This site asks an antibody to cope with charge and grease at close quarters. It lies on a bacterial cytoplasmic protein, where a largely helical surface mixes lysine, arginine and acidic side chains with valine and leucine. Covering the nonpolar groups is generally favorable, but any charged or polar group buried along the way needs a partner to replace the water it loses.

Target sequence: MSIHIIPVNKLSAKALQGVIEEFISRNGTDYGAVEASLETMFRQVKSKLKDGSVVLVFDDETETTNIFLADDPILKKLR

Starting antibody Fv: VH: EVQLVQSGAEVKKPGESLKISCKGSGYTFTNYDIGWVRQMPGKGLEWMGFIQPFDDVTNYAPSFQGQVTISADKSISTAYLQWSSLKASDTAMYYCAREREHDVYSYMDSWGQGTLVTVSS VL: DIQMTQSPSSLSASVGDRVTITCRASQSIYSYLAWYQQKPGKAPKLLIYAASSLESGVPSRFSGSGSGTDFTLTISSLQPEDFATYYCQQYTITPYTFGQGTKVEIK

Backbone model:
Amino acid sequence: MSIHIIPVNKLSAKALQGVIEEFISRNGTDYGAVEASLETMFRQVKSKLKDGSVVLVFDDETETTNIFLADDPILKKLR
Amino acid sequence: EVQLVQSGAEVKKPGESLKISCKGSGYTFTNYDIGWVRQMPGKGLEWMGFIQPFDDVTNYAPSFQGQVTISADKSISTAYLQWSSLKASDTAMYYCAREREHDVYSYMDSWGQGTLVTVSS
Amino acid sequence: DIQMTQSPSSLSASVGDRVTITCRASQSIYSYLAWYQQKPGKAPKLLIYAASSLESGVPSRFSGSGSGTDFTLTISSLQPEDFATYYCQQYTITPYTFGQGTKVEIK
């Protein structure tokens, strides 16, 4: 297991923005009747970081940082 | 000058409803979250929750979830704290504060003067 | 929830004394800690953010230090106007909990 939960302050503001935007892009779907602006979606992800429902995860093997749900099964193997 | 001006003191009976206000001025209201803090008589500070006036997203401390409603009217730069049925244990000073972002998290950089709520039978 | 424990709960000191207040988090909060001053009958006022950054307009006799779980507020030379209660607050995860407060009395 080569992944680690990391604090937000390990990322620059620009890097954090990129990680969040990638998360939005990866999880973005056509909402059909209601579309949220990019700014609204960005704020929603920030709010989830604030309450701990999502976390930043660094993967040593790929040297990438991604956002995971805090209750994601893969994270239950970490301490 | 950043200012948060709260509504005046309230004297209420158990079971009554109440909505207190916090009006921000001297800054762009929708750029900052507004947090609420309770201070019971002779006690310390308790963070209750916040609202993001930009999109009305709220976050509540677990002990206050379902006990109060936090809302905002951004057209008049005002945040609200509301009870549908007050209890004697709601007697406290209530502060609003502007939350300043540090990374994705926030601390309270400007505080309202407080609203004293007294609930007695 | 992250618990914040301040010590001491109260202290008395003389003008000119160096005063130290500590704050301990139940888990690492990195440097996401703020210190507030509250005088009797007044709203709290921000002193320190990011554990050690002095808020604009706050006298330089106030300083903050620490990271992880252990944090300190220091008043290098206590002044009569520093009679107040001081609170720490973690802001790394909601609820953004406060410490219980430390009351500083001037002898």

HC and LC mark the antibody's heavy and light chains, each numbered sequentially and not by an antibody scheme; residues without either label belong to the target. All structures and binding outcomes here are computed, and none has been tested by experiment. Each step makes one or more replacements in the parent, the best design up to that point. The first parent is the starting Fv, which cannot be placed on the target with confidence.

## Step 1: HC 33, LC 30 and LC 31

Once HC D33Q, LC Y30R and LC S31K are made, the antibody is predicted to grip the target more loosely than the parent does. The replacements remove an acid from CDR-H1 and add two bases to CDR-L1. That positive shift may sit poorly against a site with basic residues of its own, but neither design has a reliable pose against which to check the idea.

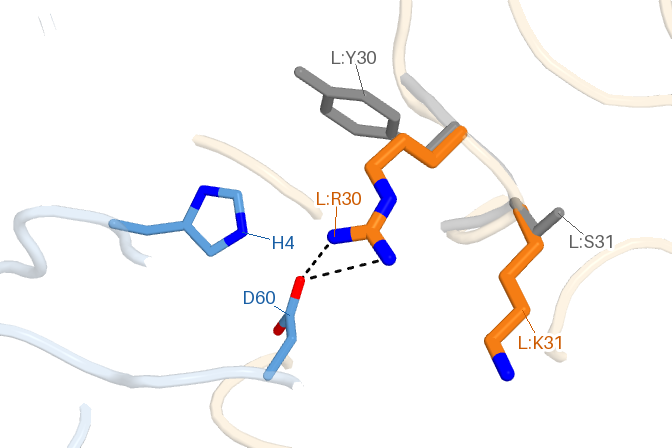
LC Y30R and LC S31K are shown with target His4 and Asp60, the old binder laid onto the new pose, with old side chains gray, new ones orange and target residues blue. The close-ups each come from a single predicted structure, whose polar contacts are dashed; some don't hold up in repeat predictions, and the text doesn't count them.

## Step 2: HC 31

HC N31F renders the antibody less sticky toward the target in the prediction. A small amide in CDR-H1 becomes an aromatic ring, which generally pays only if it finds a surface to cover. The binding arrangement stays uncertain, so contacts cannot explain the loss.

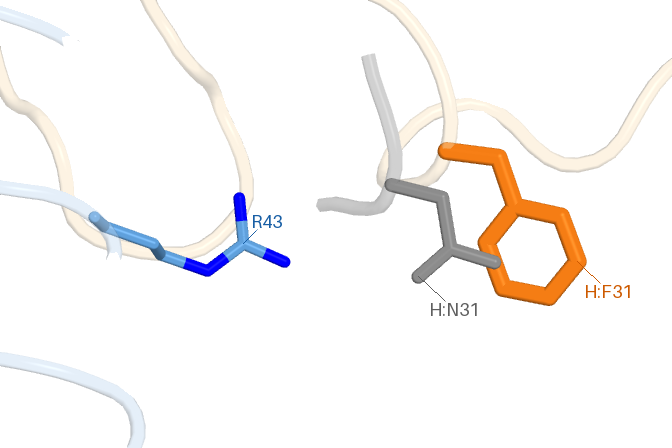
HC N31F is shown with target Arg43.

## Step 3: HC 57, HC 104 and LC 30

Relative to the parent, HC V57T, HC V104L and LC Y30V make the modelled interaction weaker. CDR-H2 gains a hydroxyl, CDR-H3 gains a longer aliphatic side chain, and CDR-L1 loses a ring. With no dependable pose and three changes at once, the cost cannot be assigned.

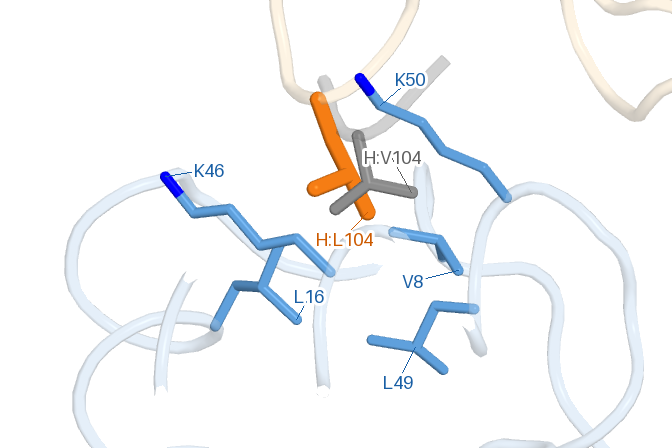
HC V104L is shown with target Val8, Leu16, Lys46, Leu49 and Lys50.

## Step 4: HC 103, HC 104 and LC 30

With HC D103N, HC V104F and LC Y30F, the expected grip is looser than the parent's. CDR-H3 loses a charge and gains a ring, while CDR-L1 loses a hydroxyl. The pose remains unresolved. Both designs that enlarge HC Val104 fall behind, which hints at limited room, though both also alter LC Tyr30.

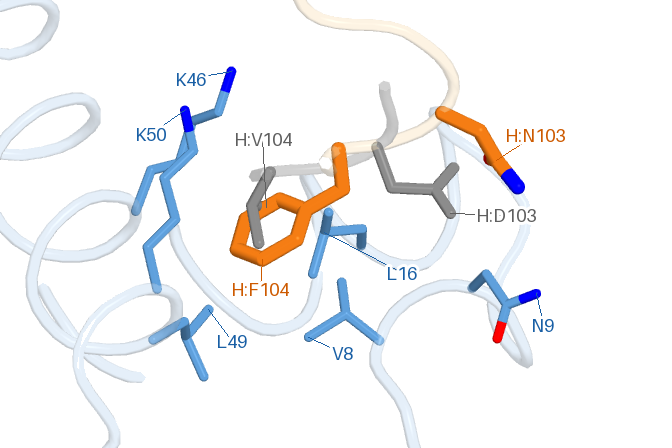
HC V104F and HC D103N are shown with target Val8, Asn9, Leu16, Lys46, Leu49 and Lys50.

## Step 5: HC 57

HC V57S leaves the antibody's predicted stickiness about where it is. Trading this CDR-H2 valine for a smaller, polar serine does nothing to settle the pose. The valine seems to contribute little in this background, and the parent is kept.

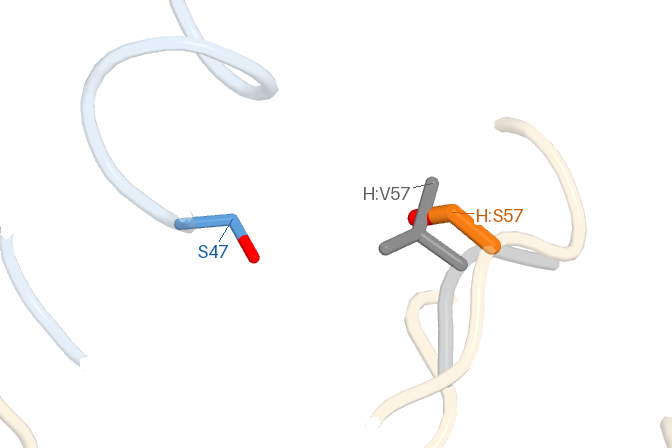
HC V57S is shown with target Ser47.

## Step 6: HC 33 and HC 104

Against the parent, HC D33N and HC V104P weaken the computed interaction. Asparagine keeps the aspartate's shape without its charge, while proline restricts the CDR-H3 backbone and removes an amide hydrogen. Either could matter, and the placement is too doubtful to say which.

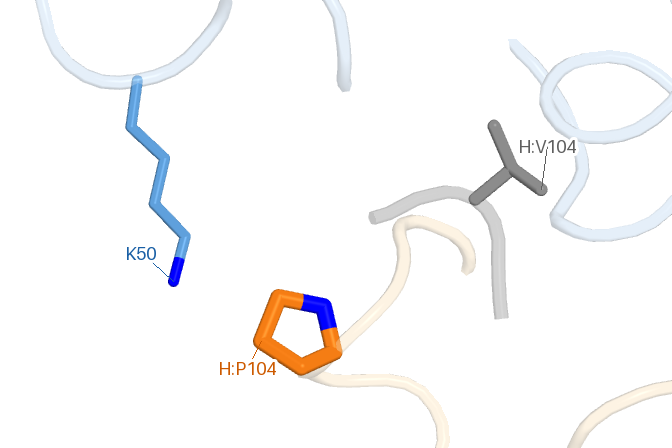
HC V104P is shown with target Lys50, the old binder laid onto the new pose.

## Step 7: HC 102

Once HC H102K is made, the antibody is expected to hold the target about as tightly as the parent does. This CDR-H3 position appears to tolerate a flexible positive side chain without profiting from it. No trustworthy pose emerges, and the histidine stays.

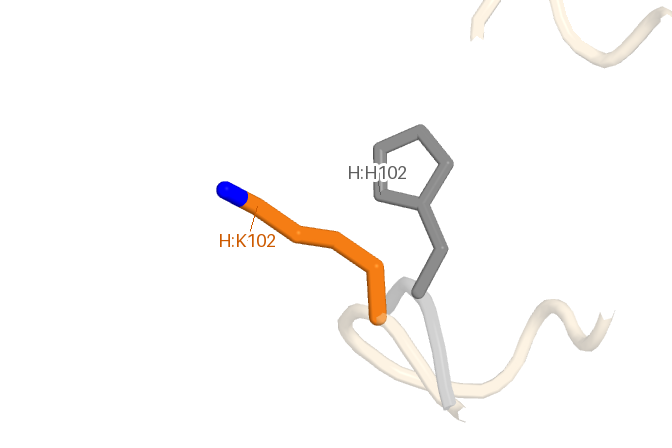
HC H102K is shown with no target residue close enough to be drawn.

## Step 8: HC 31, LC 30 and LC 93

HC N31S, LC Y30R and LC I93T lower the antibody's predicted stickiness. They shorten a polar CDR-H1 residue, put a charge in CDR-L1 and make CDR-L3 less hydrophobic. Again there are no reliable contacts to explain the result, and the starting Fv remains the parent.

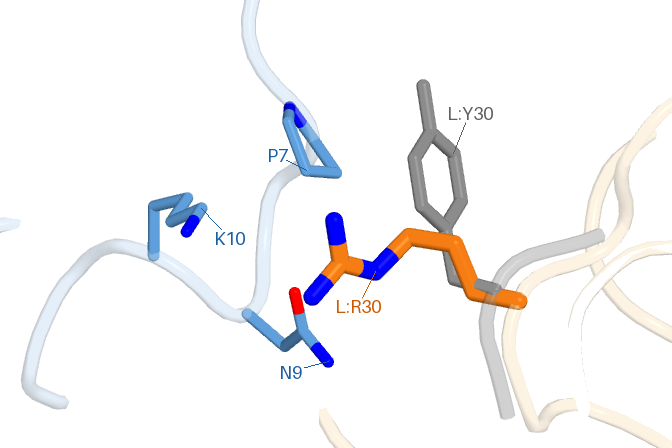
LC Y30R is shown with target Pro7, Asn9 and Lys10.

## Step 9: HC 54 and LC 32

Relative to the parent, HC F54Y and LC Y32V make the predicted interaction stronger. The complex now has a credible pose. In CDR-H2, HC Tyr54 lies against Glu39 and Arg43 and forms a hydrogen bond to Glu39, a natural use for the hydroxyl that phenylalanine lacks. In CDR-L1, LC Val32 only grazes Asn9.

The hydroxyl may help fix the orientation, or removing the bulky LC ring may let the target approach. This step cannot separate the two, and both replacements are carried forward.

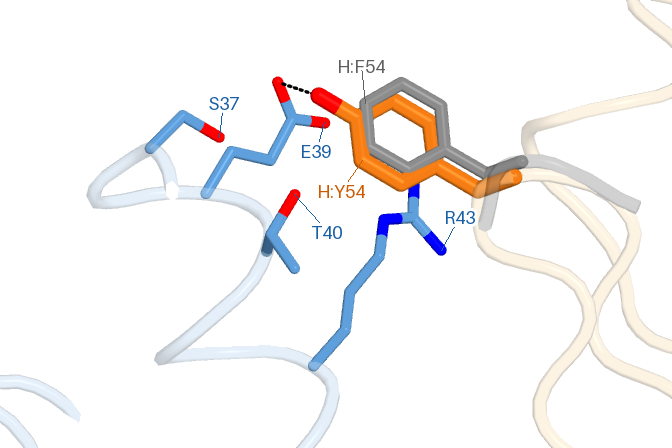
HC F54Y is shown with target Ser37, Glu39, Thr40 and Arg43.

## Step 10: HC 103

With HC D103Q, the antibody is modelled as gripping more tightly than the parent. In CDR-H3, HC Asp103 simply rests against Asn9. The glutamine instead reaches Val8 and Leu16 and hydrogen-bonds to the backbone of Leu11 and Ser12, while its own backbone bonds to Lys46.

As the only replacement, it earns the credit and joins the parent. Its extra methylene and neutral amide probably suit a recess with nonpolar walls and exposed backbone, where a carboxylate would be costly to bury. The asparagine of step 4 is also neutral, but it is shorter and comes with other changes, so neutrality alone is not shown to suffice.

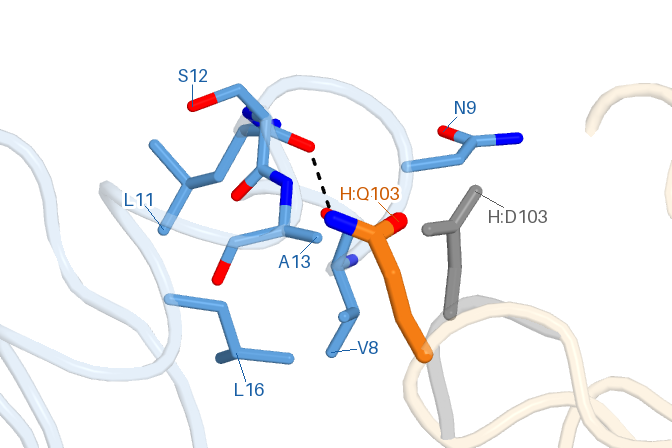
HC D103Q is shown with target Val8, Asn9, Leu11, Ser12, Ala13 and Leu16.

## Step 11: HC 54, HC 59 and LC 32

HC Y54F, HC N59M and LC V32Y render the antibody far less sticky in the prediction. The pose becomes unreliable. In the parent, HC Tyr54 bonds to Glu39 and lies against Arg43, while HC Asn59 in CDR-H2 brushes Asp51 and LC Val32 brushes Asn9. Two of these replacements undo step 9, which suggests that HC Gln103 cannot hold the complex unaided, although the methionine clouds that reading.

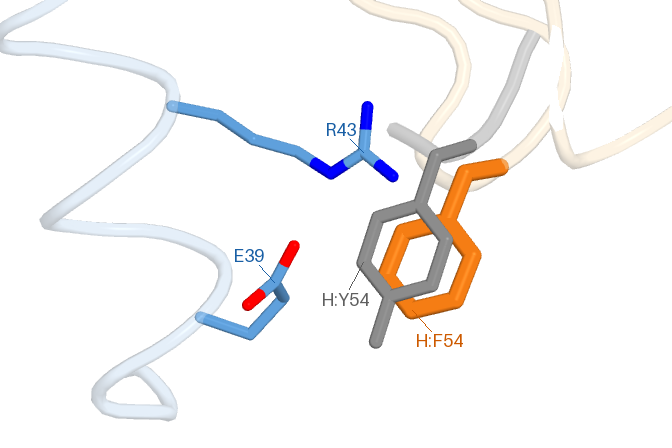
HC Y54F is shown with target Glu39 and Arg43.

## Step 12: LC 30 and LC 93

Compared with the parent, LC Y30I and LC I93R make the computed interaction much weaker. Before the change, LC Tyr30 sits against Pro7 and LC Ile93 covers Asp51 and Gly52; afterwards the antibody has no secure placement.

Arginine near Asp51 might look attractive, but it also brings positive charge toward Lys50 and gives up a compact nonpolar surface. Isoleucine, meanwhile, lacks the flat face that tyrosine can offer a proline. Either loss could account for the drop.

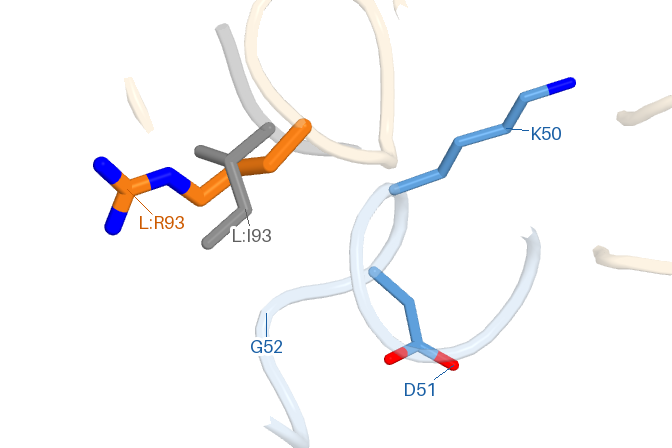
LC I93R is shown with target Lys50, Asp51 and Gly52.

## Step 13: HC 59, LC 32 and LC 92

Once HC N59M, LC V32Y and LC T92L are made, the predicted grip is far looser than the parent's. The original residues make only glancing contact, with Asp51, Asn9 and Lys50 respectively, yet the pose is lost.

Such slight contacts are unlikely to be missed so badly, so crowding by the larger side chains is a plausible cause. HC Tyr54 is present this time and does not preserve the pose. Suspicion falls on LC V32Y and HC N59M, both shared with step 11, though the new CDR-L3 leucine may contribute.

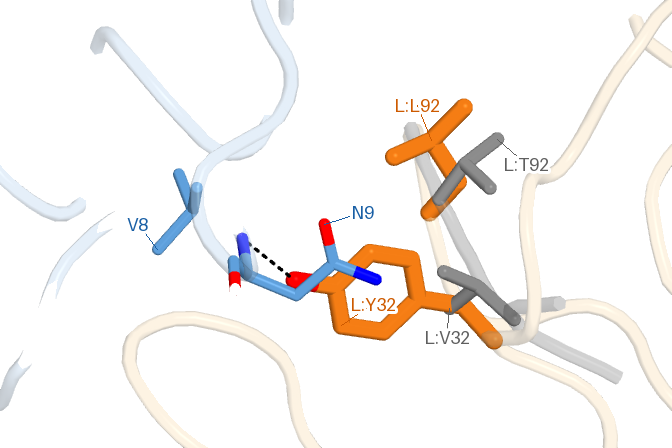
LC V32Y and LC T92L are shown with target Val8 and Asn9.

## Step 14: HC 33, HC 57 and HC 59

HC D33Y, HC V57I and HC N59M make the antibody stickier toward the target in the model. HC Val57 only skims Ser47, whereas the isoleucine settles against Arg43 and Gln44. HC Met59 turns the asparagine's light touch on Asp51 into packing against Ser47 and Asp51. Nearby, HC Gln52 now leans on Arg43, and HC Asp55 meets Thr40 and hydrogen-bonds to it.

There are costs. HC Asp33's salt bridge to Lys50 gives way to a tyrosine that only brushes Arg43 and Lys50. HC Ser106 loses its hydrogen bond to Lys50, and HC Tyr54 loses its packing against Glu39 and Arg43.

Broader coverage of the helix by CDR-H2 seems to outweigh these losses, though no single replacement can be credited. All three are carried forward. Since methionine is acceptable here, LC V32Y becomes the likelier culprit in steps 11 and 13.

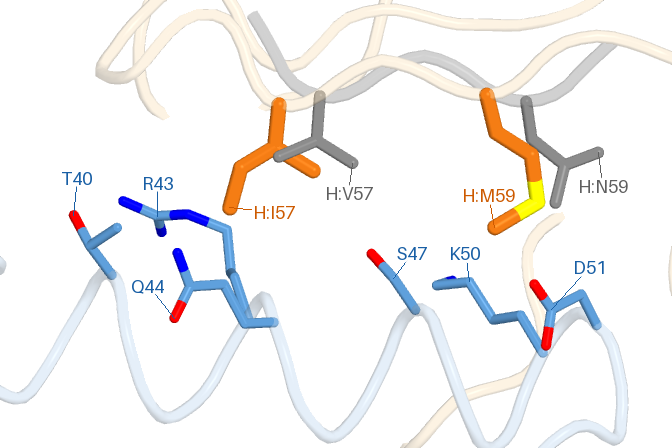
HC V57I and HC N59M are shown with target Thr40, Arg43, Gln44, Ser47, Lys50 and Asp51.

## Step 15: HC 106

Relative to the parent, HC S106T makes the predicted interaction neither stronger nor weaker. Serine and threonine alike stay at the fringe of Lys50, so the added CDR-H3 methyl finds little to do. HC Tyr54 regains packing against Glu39 and HC Met59 reaches Lys50, without a net benefit. The serine is retained.

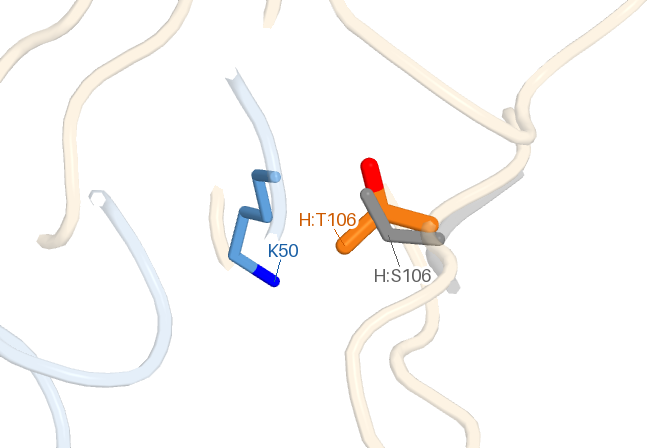
HC S106T is shown with target Lys50.

## The resulting design

The best design is that of step 14, which carries HC D33Y, F54Y, V57I, N59M and D103Q together with LC Y32V. It is predicted to bind far better than the starting Fv, with moderate confidence in the modelled interface.

Final sequence: VH: EVQLVQSGAEVKKPGESLKISCKGSGYTFTNYYIGWVRQMPGKGLEWMGFIQPYDDITMYAPSFQGQVTISADKSISTAYLQWSSLKASDTAMYYCAREREHQVYSYMDSWGQGTLVTVSS VL: DIQMTQSPSSLSASVGDRVTITCRASQSIYSVLAWYQQKPGKAPKLLIYAASSLESGVPSRFSGSGSGTDFTLTISSLQPEDFATYYCQQYTITPYTFGQGTKVEIK

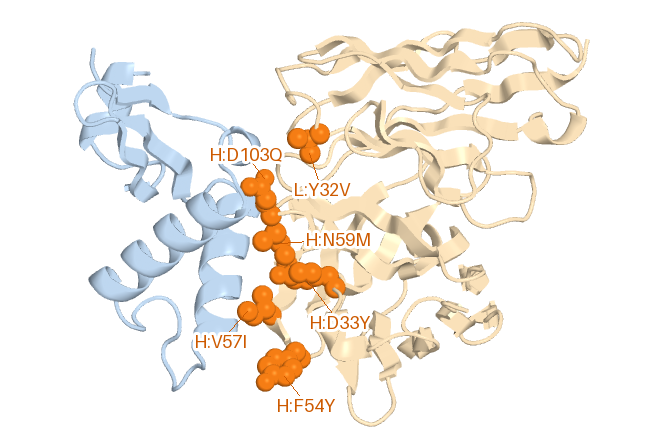
The whole final complex is shown with the target pale blue, the binder pale orange and the side chains that differ from the start as orange spheres.

## What the predictions favor

At the center, the predictions favor a CDR-H3 that combines nonpolar contact with backbone hydrogen bonds. The best-supported choice is the long, neutral HC Gln103, against Val8 and Leu16 and bonded to the Leu11 backbone. Compact HC Val104 fits among Val8, Lys46 and Leu49, and HC Tyr105 covers Val8 and Asn9 while bonding to their backbone.

Along the helix, the favored design pairs acids with the basic tips: HC Glu101 with Lys46 and Lys50, and HC Asp55 with Arg43. HC Phe50, Gln52, Ile57 and Met59 supply packing from Arg43 to Asp51, showing how nonpolar side chains can lie along polar ones. Not every salt bridge is needed, as HC 33 shows. HC Tyr54 arrives with the first credible pose, but its individual value remains uncertain.

On the light chain, the predictions favor a small residue at LC 32, an aromatic at LC 30 against Pro7, and an aliphatic at LC 93 over Asp51 and Gly52, with LC Thr94 pairing backbone to backbone with Lys50. They disfavor restoring LC Tyr32, replacing LC Tyr30, LC Ile93 or HC Val104, and adding positive charge to the light-chain loops. All of those warnings come from combined replacements, so they are less certain than the preference for glutamine at HC 103.